The binder covered a mostly helical surface of a site-specific integrase from an unclassified Colwellia, where aromatic and aliphatic side chains lay among charged ones. The target sequence may represent just one domain of the protein. All structures and binding effects described here were computed, not measured at the bench.

Target sequence: MNISTHFDPALRQRINEDMSLRKLATKTQISYIRAINRLCEYLQHSPENITHEELREFQLFLVNDGSSGTTINSMISGLKFLYQTTLDKPQTVSKLSYIPVARNLPIVLA

Starting binder, a 125-residue nanobody: QVQLVESGGGVVQPGRSLRLSCAASGSVSSIKTMGWYRQAPGKQRELVASIKVLLGTTNYADSVKGRFTISRDNSKNTMYLQMNSLKPEDTAVYYCYAKVVRLDPFGDIESYDYWGQGTQVTVSS

Modelled complex:
């Protein structure tokens, strides 16, 4: 995983500390850092300065690129952790909702 | 592998209008942003206007706000720049620009920049 130049090392350390204090599983910690890193690279600026429209655009990008609902929701969890826990900015993600995950996939027409 | 073809440049008098077009072809489904840059003689290339494909959000340089309008035809992968109230300082080569963003097989962000060849806009009496 290439770390985005927009993912500030000090912020990354704060996130790591917050995850350790909460005893998050190693796989969860890796998943959250990947989600935040992808957001930083997508934004091309610090995630601390994100707008609601940018966050909405990122979610749409993941859907349109073909990511599964499960994959997208895992990344949303990492983003919620960043803003709610580390940055103490819960309003930033107040409208960031999980995407419904289909239990019965439709038959793909030929 | 996106190809960009500009059209609509020319020589016009101050106060007149021009409409630039940029047709995108190739792997266009991954275009995140399209826009127009310009470069006047002896100056650096500068952003004029951009439009985000997914949400339609526009951004304009302060020097063109209220005079220029960027738009996109969703069905034709074609972007337009309507340039009204043209001034001599708008004289430049105008370049179509596209940024492609997608995920690689490992889930990392890939981005690529594509440029057109440019079209000359000259505003003089």
């Amino acid at each position: 995983m290439n770390i985005s130049t927009h993912f500030d090392p000090a912020l990354r350390q704060r996130i790591n500390e917050d995850m350790s204090l909460r005893k998050l599983a190693t796989k969860t910690q890796i998943s959250y850092i990947r989600a935040i890193n992808r957001l930083c690279e997508y934004l091309q600026h610090s995630p601390e300065n994100i707008t609601h429209e940018e966050l909405r655009e990122f979610q749409l990008f993941l859907v349109n690129d073909g990511s599964s609902g499960t994959t997208i929701n895992s990344m949303i969890s990492g983003l919620k952790f960043l803003y709610q826990t580390t940055l103490d900015k819960p309003q930033t993600v107040s409208k960031l909702s999980y995407i419904p995950v289909a239990r019965n996939l439709p038959i793909v027409l030929a | 592998q996106v190809q960009l073809v500009e059209s609509g440049g020319g020589v016009v008098q101050p106060g007149r209008s021009l409409r630039l077009s940029c047709a995108a072809s190739g792997s266009v489904s991954s275009i995140k942003t399209m826009g127009w840059y310009r470069q006047a003689p002896g100056k650096q290339r500068e952003l004029v206007a951009s439009i985000k494909v997914l949400l339609g959000t526009t951004n304009y340089a302060d020097s063109v706000k209220g005079r220029f309008t960027i738009s996109r035809d969703n069905s034709k992968n074609t972007m337009y720049l309507q340039m009204n109230s043209l001034k001599p300082e708008d004289t430049a080569v105008y370049y179509c620009y596209a940024k492609v963003v997608r995920l690689d097989p490992f889930g990392d962000i890939e981005s690529y920049d594509y440029w057109g060849q440019g079209t000359q806009v000259t505003v003089s009496s």

Residues were numbered sequentially along each chain, not by an antibody scheme. Each design was made from, and compared with, the parent sequence, meaning the best one so far.

The first design combined K32Y in CDR1, K52H in CDR2 and D108H in CDR3. Binder Lys32 had packed on target Tyr42, Lys52 had formed a salt bridge with target Glu57, and Asp108 had grazed target Met1. The variant looked like a far worse binder than the parent sequence in the prediction, and could not be placed reliably. Histidine, being mostly neutral, may have forfeited the salt bridge, but no single mutation could be blamed.

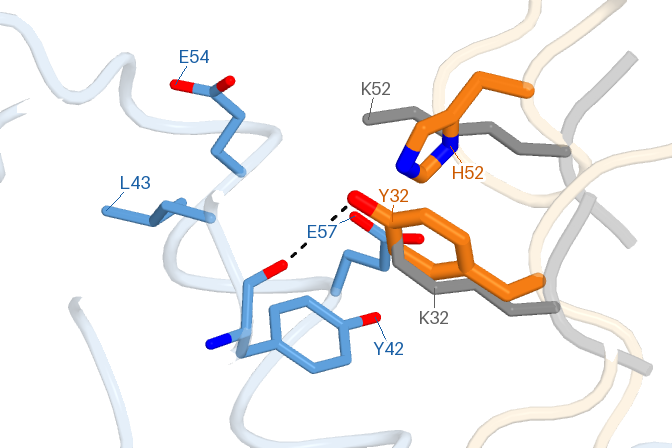
K32Y and K52H near target Tyr42, Leu43, Glu54 and Glu57, with old side chains gray, new ones orange and target residues blue. The close-ups each come from a single predicted structure, whose polar contacts are dashed; the text counts only contacts that most of the models share.

L54E replaced a CDR2 leucine that rested on target Leu60 and Phe61. It left the nanobody a much weaker predicted binder, with no dependable pose. A carboxylate was probably costly against these nonpolar side chains, especially near target Glu57.

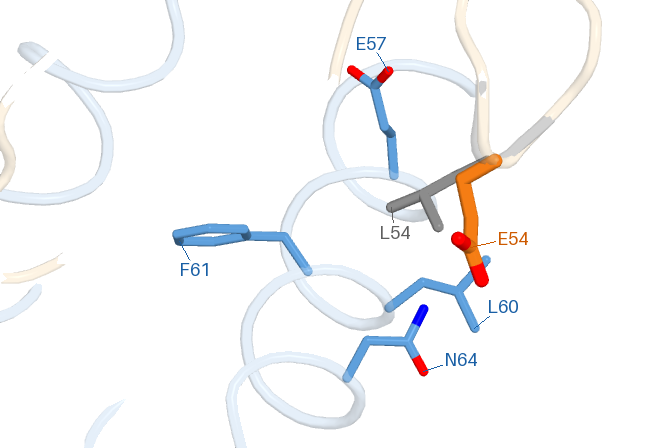
L54E laid onto the earlier pose, with target Glu57, Leu60, Phe61 and Asn64.

V101L lengthened a CDR3 valine that packed against target Tyr42 and Phe61. It rendered the binder less sticky toward the target in the model, and the placement became uncertain. Leucine was still hydrophobic, so size or shape was the likely problem.

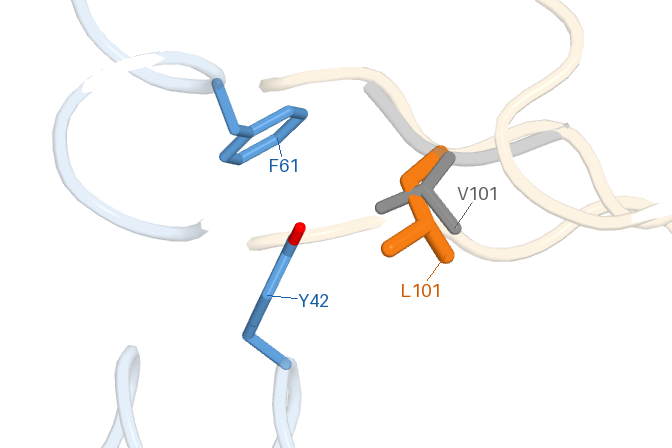
V101L beside target Tyr42 and Phe61.

L55R changed a CDR2 leucine lying against target Glu57. The variant looked like a far worse predicted binder than the parent sequence. No convincing complex emerged, despite the chance to pair opposite charges. The leucine may have been fitting against the glutamate's carbon stem, a role less suited to a long, charged arginine.

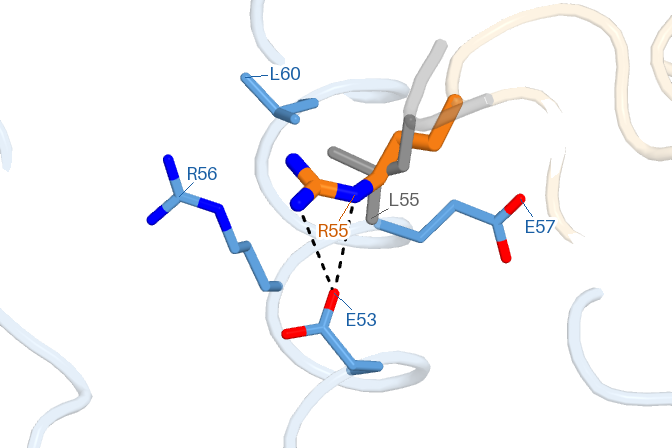
L55R near target Glu53, Arg56, Glu57 and Leu60.

D108Y altered the CDR3 aspartate that only brushed target Met1. It left the nanobody a weaker binder by computation. Tyr108 packed on Met1, but binder Leu54 lost contact with target Phe61, so a peripheral gain may have come at the expense of more central packing.

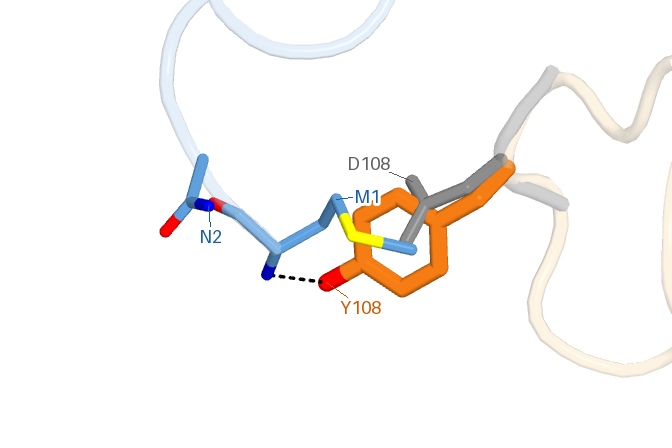
D108Y beside target Met1 and Asn2.

Y112H changed a CDR3 tyrosine with no lasting target contact. It rendered the binder no more or less sticky in the prediction. The histidine also stayed clear of the target, and although binder Leu54 gained packing on target Glu57, the mutation was not kept.

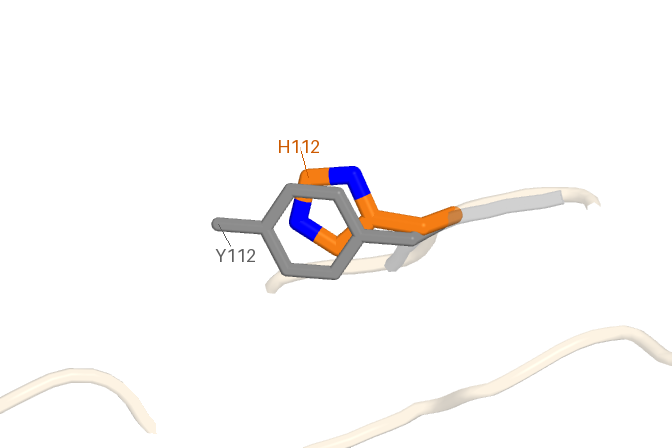
Y112H, with no target residue close enough to draw.

V101E put an acid in place of the binder valine on target Tyr42 and Phe61. The variant looked like a much worse binder in the model and had no trustworthy pose. It fared worse than leucine had, plausibly because it added a buried charge to a change of shape.

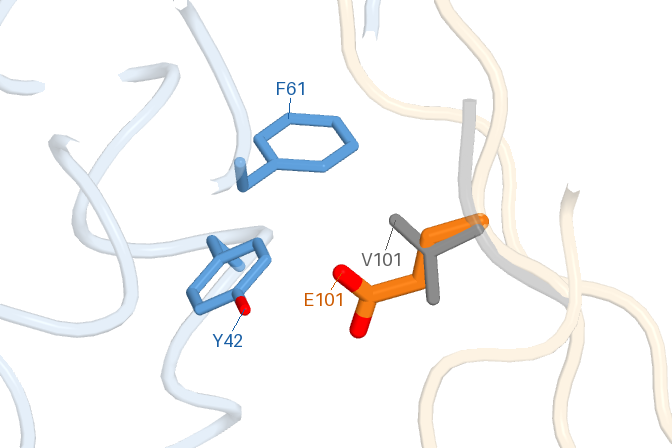
V101E laid onto the earlier pose, with target Tyr42 and Phe61.

I109D replaced a CDR3 isoleucine that packed on target Glu41 and Phe61. It left the nanobody a far weaker predicted binder, without a settled position on the target. Aspartate probably removed nonpolar cover from Phe61 while bringing a like charge toward Glu41.

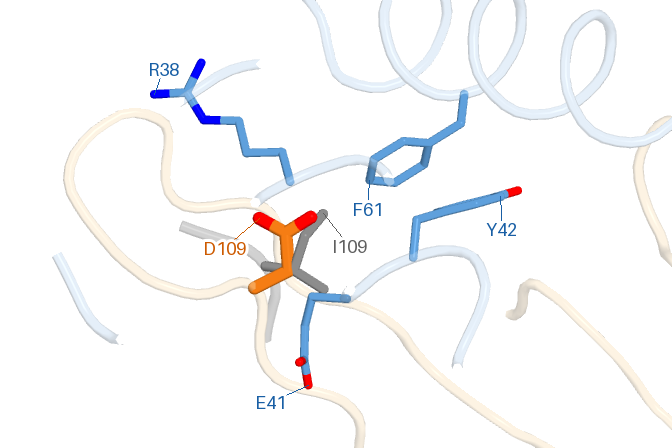
I109D laid onto the earlier pose, with target Arg38, Glu41, Tyr42 and Phe61.

V101I added one methyl group to the binder valine touching target Tyr42 and Phe61. This rendered the binder less sticky in the computation, again with an uncertain pose. Since even a residue with valine's branching was disfavored, the space by these rings seemed to allow nothing larger.

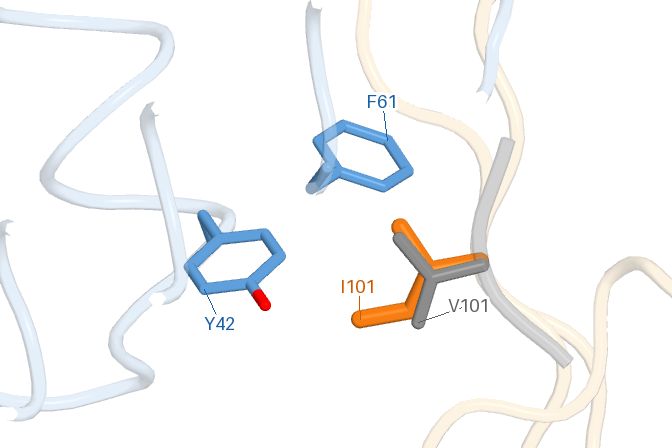
V101I beside target Tyr42 and Phe61.

L55Y put an aromatic ring where the binder leucine met target Glu57. The variant looked like a worse predicted binder than the parent sequence, and its docking was unresolved. The setback was smaller than with arginine, but both suggested a preference for a compact aliphatic side chain.

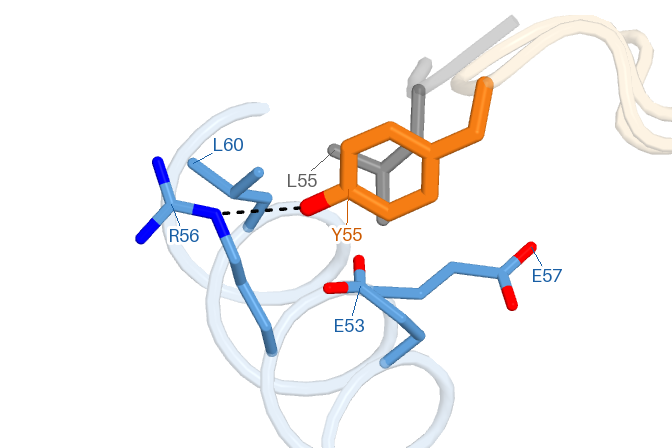
L55Y near target Glu53, Arg56, Glu57 and Leu60.

I109T shortened the binder isoleucine on target Glu41 and Phe61. It left the nanobody a much weaker binder in the model, with no credible pose. Threonine was uncharged, so lost hydrophobic bulk, rather than repulsion alone, offered an explanation for both substitutions here.

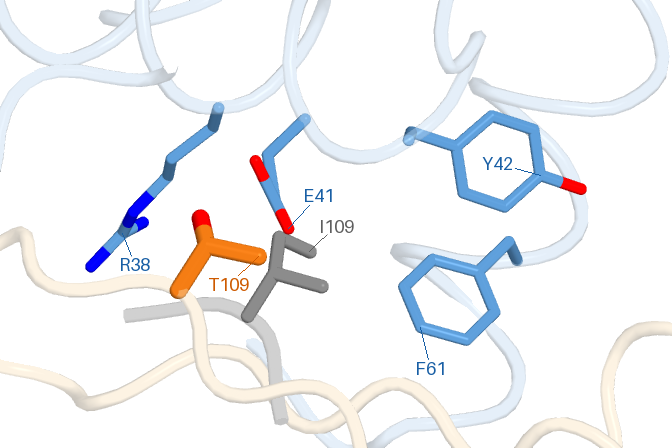
I109T near target Arg38, Glu41, Tyr42 and Phe61.

I31L changed a CDR1 isoleucine that had no steady contact with the target. It rendered the binder stickier in the prediction, and this design became the parent sequence. Leu31 made no steady contact either, but binder Lys32 gained a hydrogen bond to the backbone of target Tyr42, and binder Leu54 packed on target Glu57. The effect was presumably indirect, through the seating of the loops.

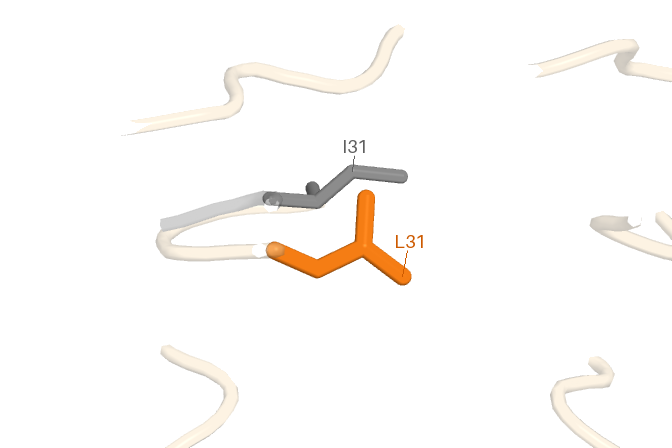
I31L, with no target residue close enough to draw.

K52R exchanged the CDR2 lysine that was salt-bridged to target Glu57. The variant looked like a better predicted binder than the parent sequence and replaced it. Arg52 kept the bridge. Its broad guanidinium group may have met this acidic patch with better geometry, whereas the histidine tried earlier would have offered little charge.

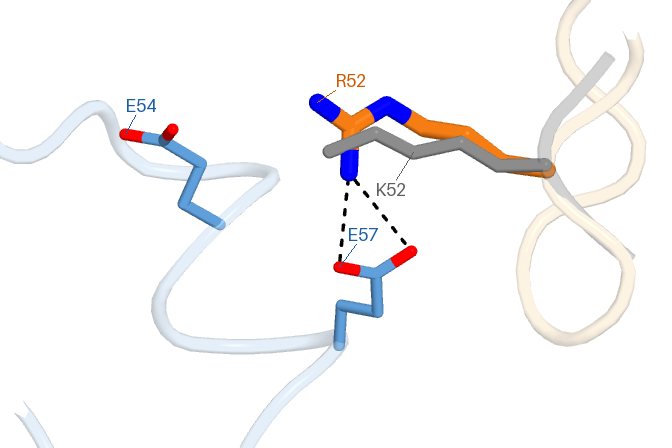
K52R beside target Glu54 and Glu57.

E110S removed a CDR3 charge that had no persistent partner on the target. It left the nanobody an equally good binder by computation and was not adopted. Ser110 found no partner either, and binder Leu103 lost a backbone hydrogen bond to target Asp65 at no evident net cost.

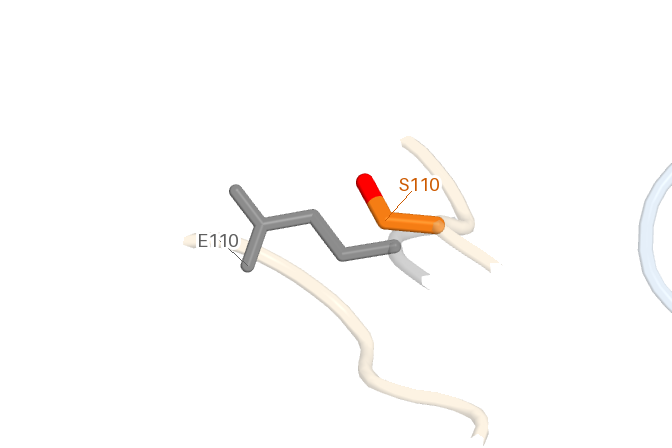
E110S, with no target residue close enough to draw.

S111N enlarged a CDR3 serine that did not consistently reach the target. It rendered the binder stickier in the model and was carried forward. Asn111 hydrogen-bonded to the backbone of target Glu41 and packed on target Gln44. These contacts apparently outweighed two losses, the backbone hydrogen bond from binder Leu103 to target Asp65 and the packing of binder Ile109 on target Tyr42.

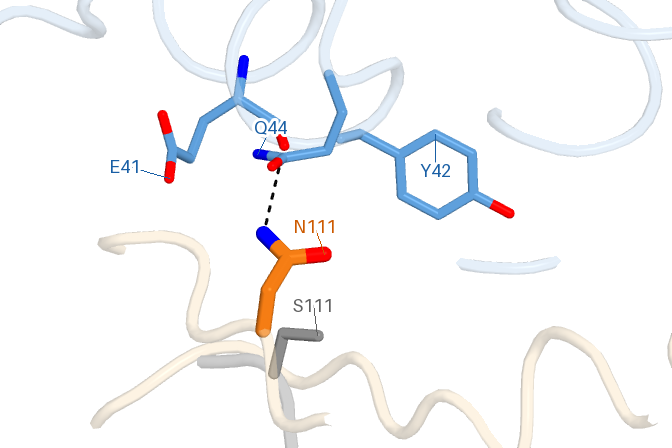
S111N beside target Glu41, Tyr42 and Gln44.

L54Y replaced the binder leucine that by then lay on target Glu57, Leu60 and Phe61. The variant looked like a worse predicted binder than the parent sequence. Tyr54 kept those contacts and added target Asn64, while binder Arg52 gained packing on Glu57, so the contacts did not explain the decline. Leucine may simply have fitted better than either the ring or the earlier acid.

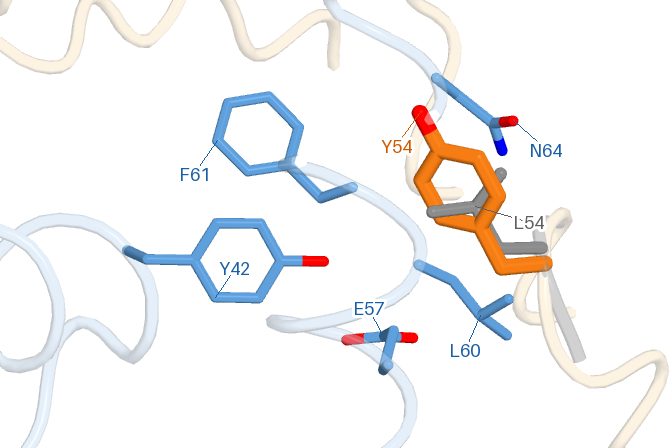
L54Y near target Tyr42, Glu57, Leu60, Phe61 and Asn64.

S30G removed a CDR1 side chain with no regular target contact. It left the nanobody an equally good binder in the prediction. Gly30 likewise stayed off the target, and the parent sequence stood.

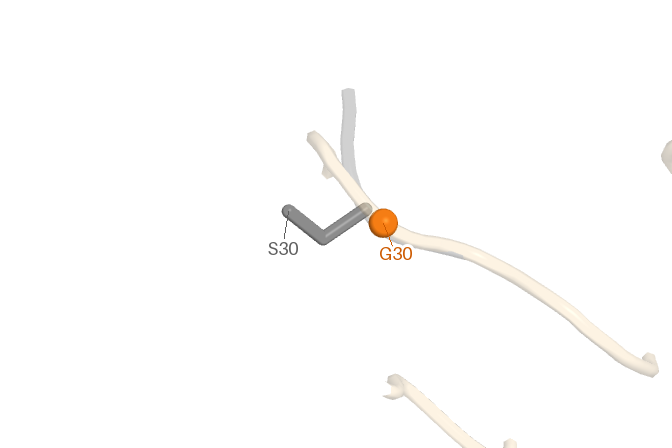
S30G, with no target residue close enough to draw.

V28I enlarged a CDR1 valine that lay outside the interface. It rendered the binder no more or less sticky by computation and was set aside. Ile28 made no steady contact, which probably explained the indifference.

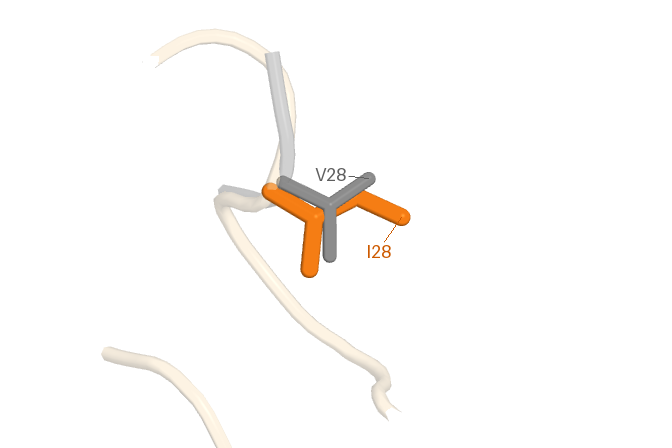
V28I, with no target residue close enough to draw.

Another design combined S30G, F106G and E110S. Binder Ser30 and Glu110 had no stable contacts, and Phe106 in CDR3 only skimmed target Arg34 and Arg38. The variant looked like a better predicted binder than the parent sequence, and all three mutations were kept. None of the new residues held a steady contact. However, binder Leu103 moved its packing from target Asp65 to Arg38, and binder Asp108 hydrogen-bonded to both the side chain and backbone of target Asn2. Glycine may have let CDR3 resettle, but although the other two mutations had been neutral singly, F106G was never tried alone and could not be given the credit.

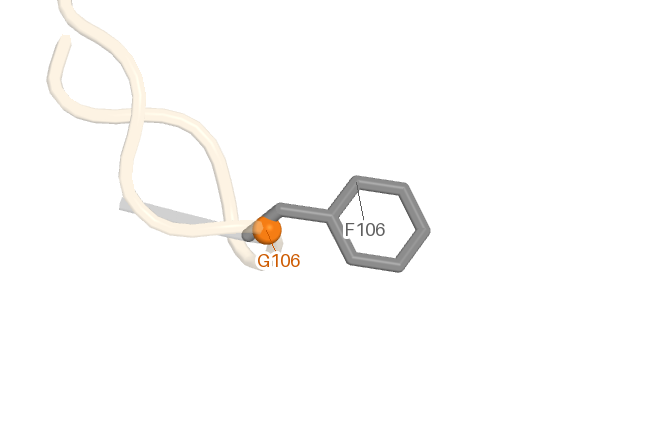
F106G, with no target residue close enough to draw.

That design was the best overall, carrying S30G, I31L, K52R, F106G, E110S and S111N. It was predicted to bind far better than the starting nanobody, with a confidently modelled interface.

Final sequence: QVQLVESGGGVVQPGRSLRLSCAASGSVSGLKTMGWYRQAPGKQRELVASIRVLLGTTNYADSVKGRFTISRDNSKNTMYLQMNSLKPEDTAVYYCYAKVVRLDPGGDISNYDYWGQGTQVTVSS

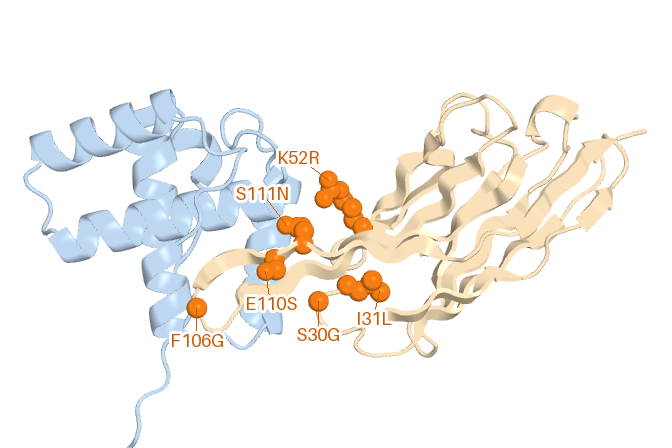
The whole final complex, with the target pale blue, the binder pale orange and side chains that differ from the start as orange spheres.

The predictions favored a binder that covered target Tyr42, Leu60 and Phe61 with closely fitting aliphatic side chains: valine at binder position 101, isoleucine at 109 and leucine at 54. Binder Leu55 extended this packing over target Glu53, Arg56 and Glu57. Acids at 54, 101 or 109 were strongly disfavored, as were threonine at 109 and arginine at 55. Extra bulk at 54, 55, 101 or 108 also lowered predicted binding, even where it added contacts.

Around that core, the predictions favored arginine at binder position 52, which finally bridged target Glu54 and Glu57, and asparagine at 111, which reached the backbone of target Glu41. Binder Lys32 bonded to the backbone of target Tyr42, binder Asp108 engaged target Asn2, and binder Leu103 and the Gly107 backbone held target Arg38. Positions away from the target were mostly tolerant, though leucine at binder position 31 seemed to help indirectly. The favored course was to preserve the snug hydrophobic center and add polar contacts at its rim.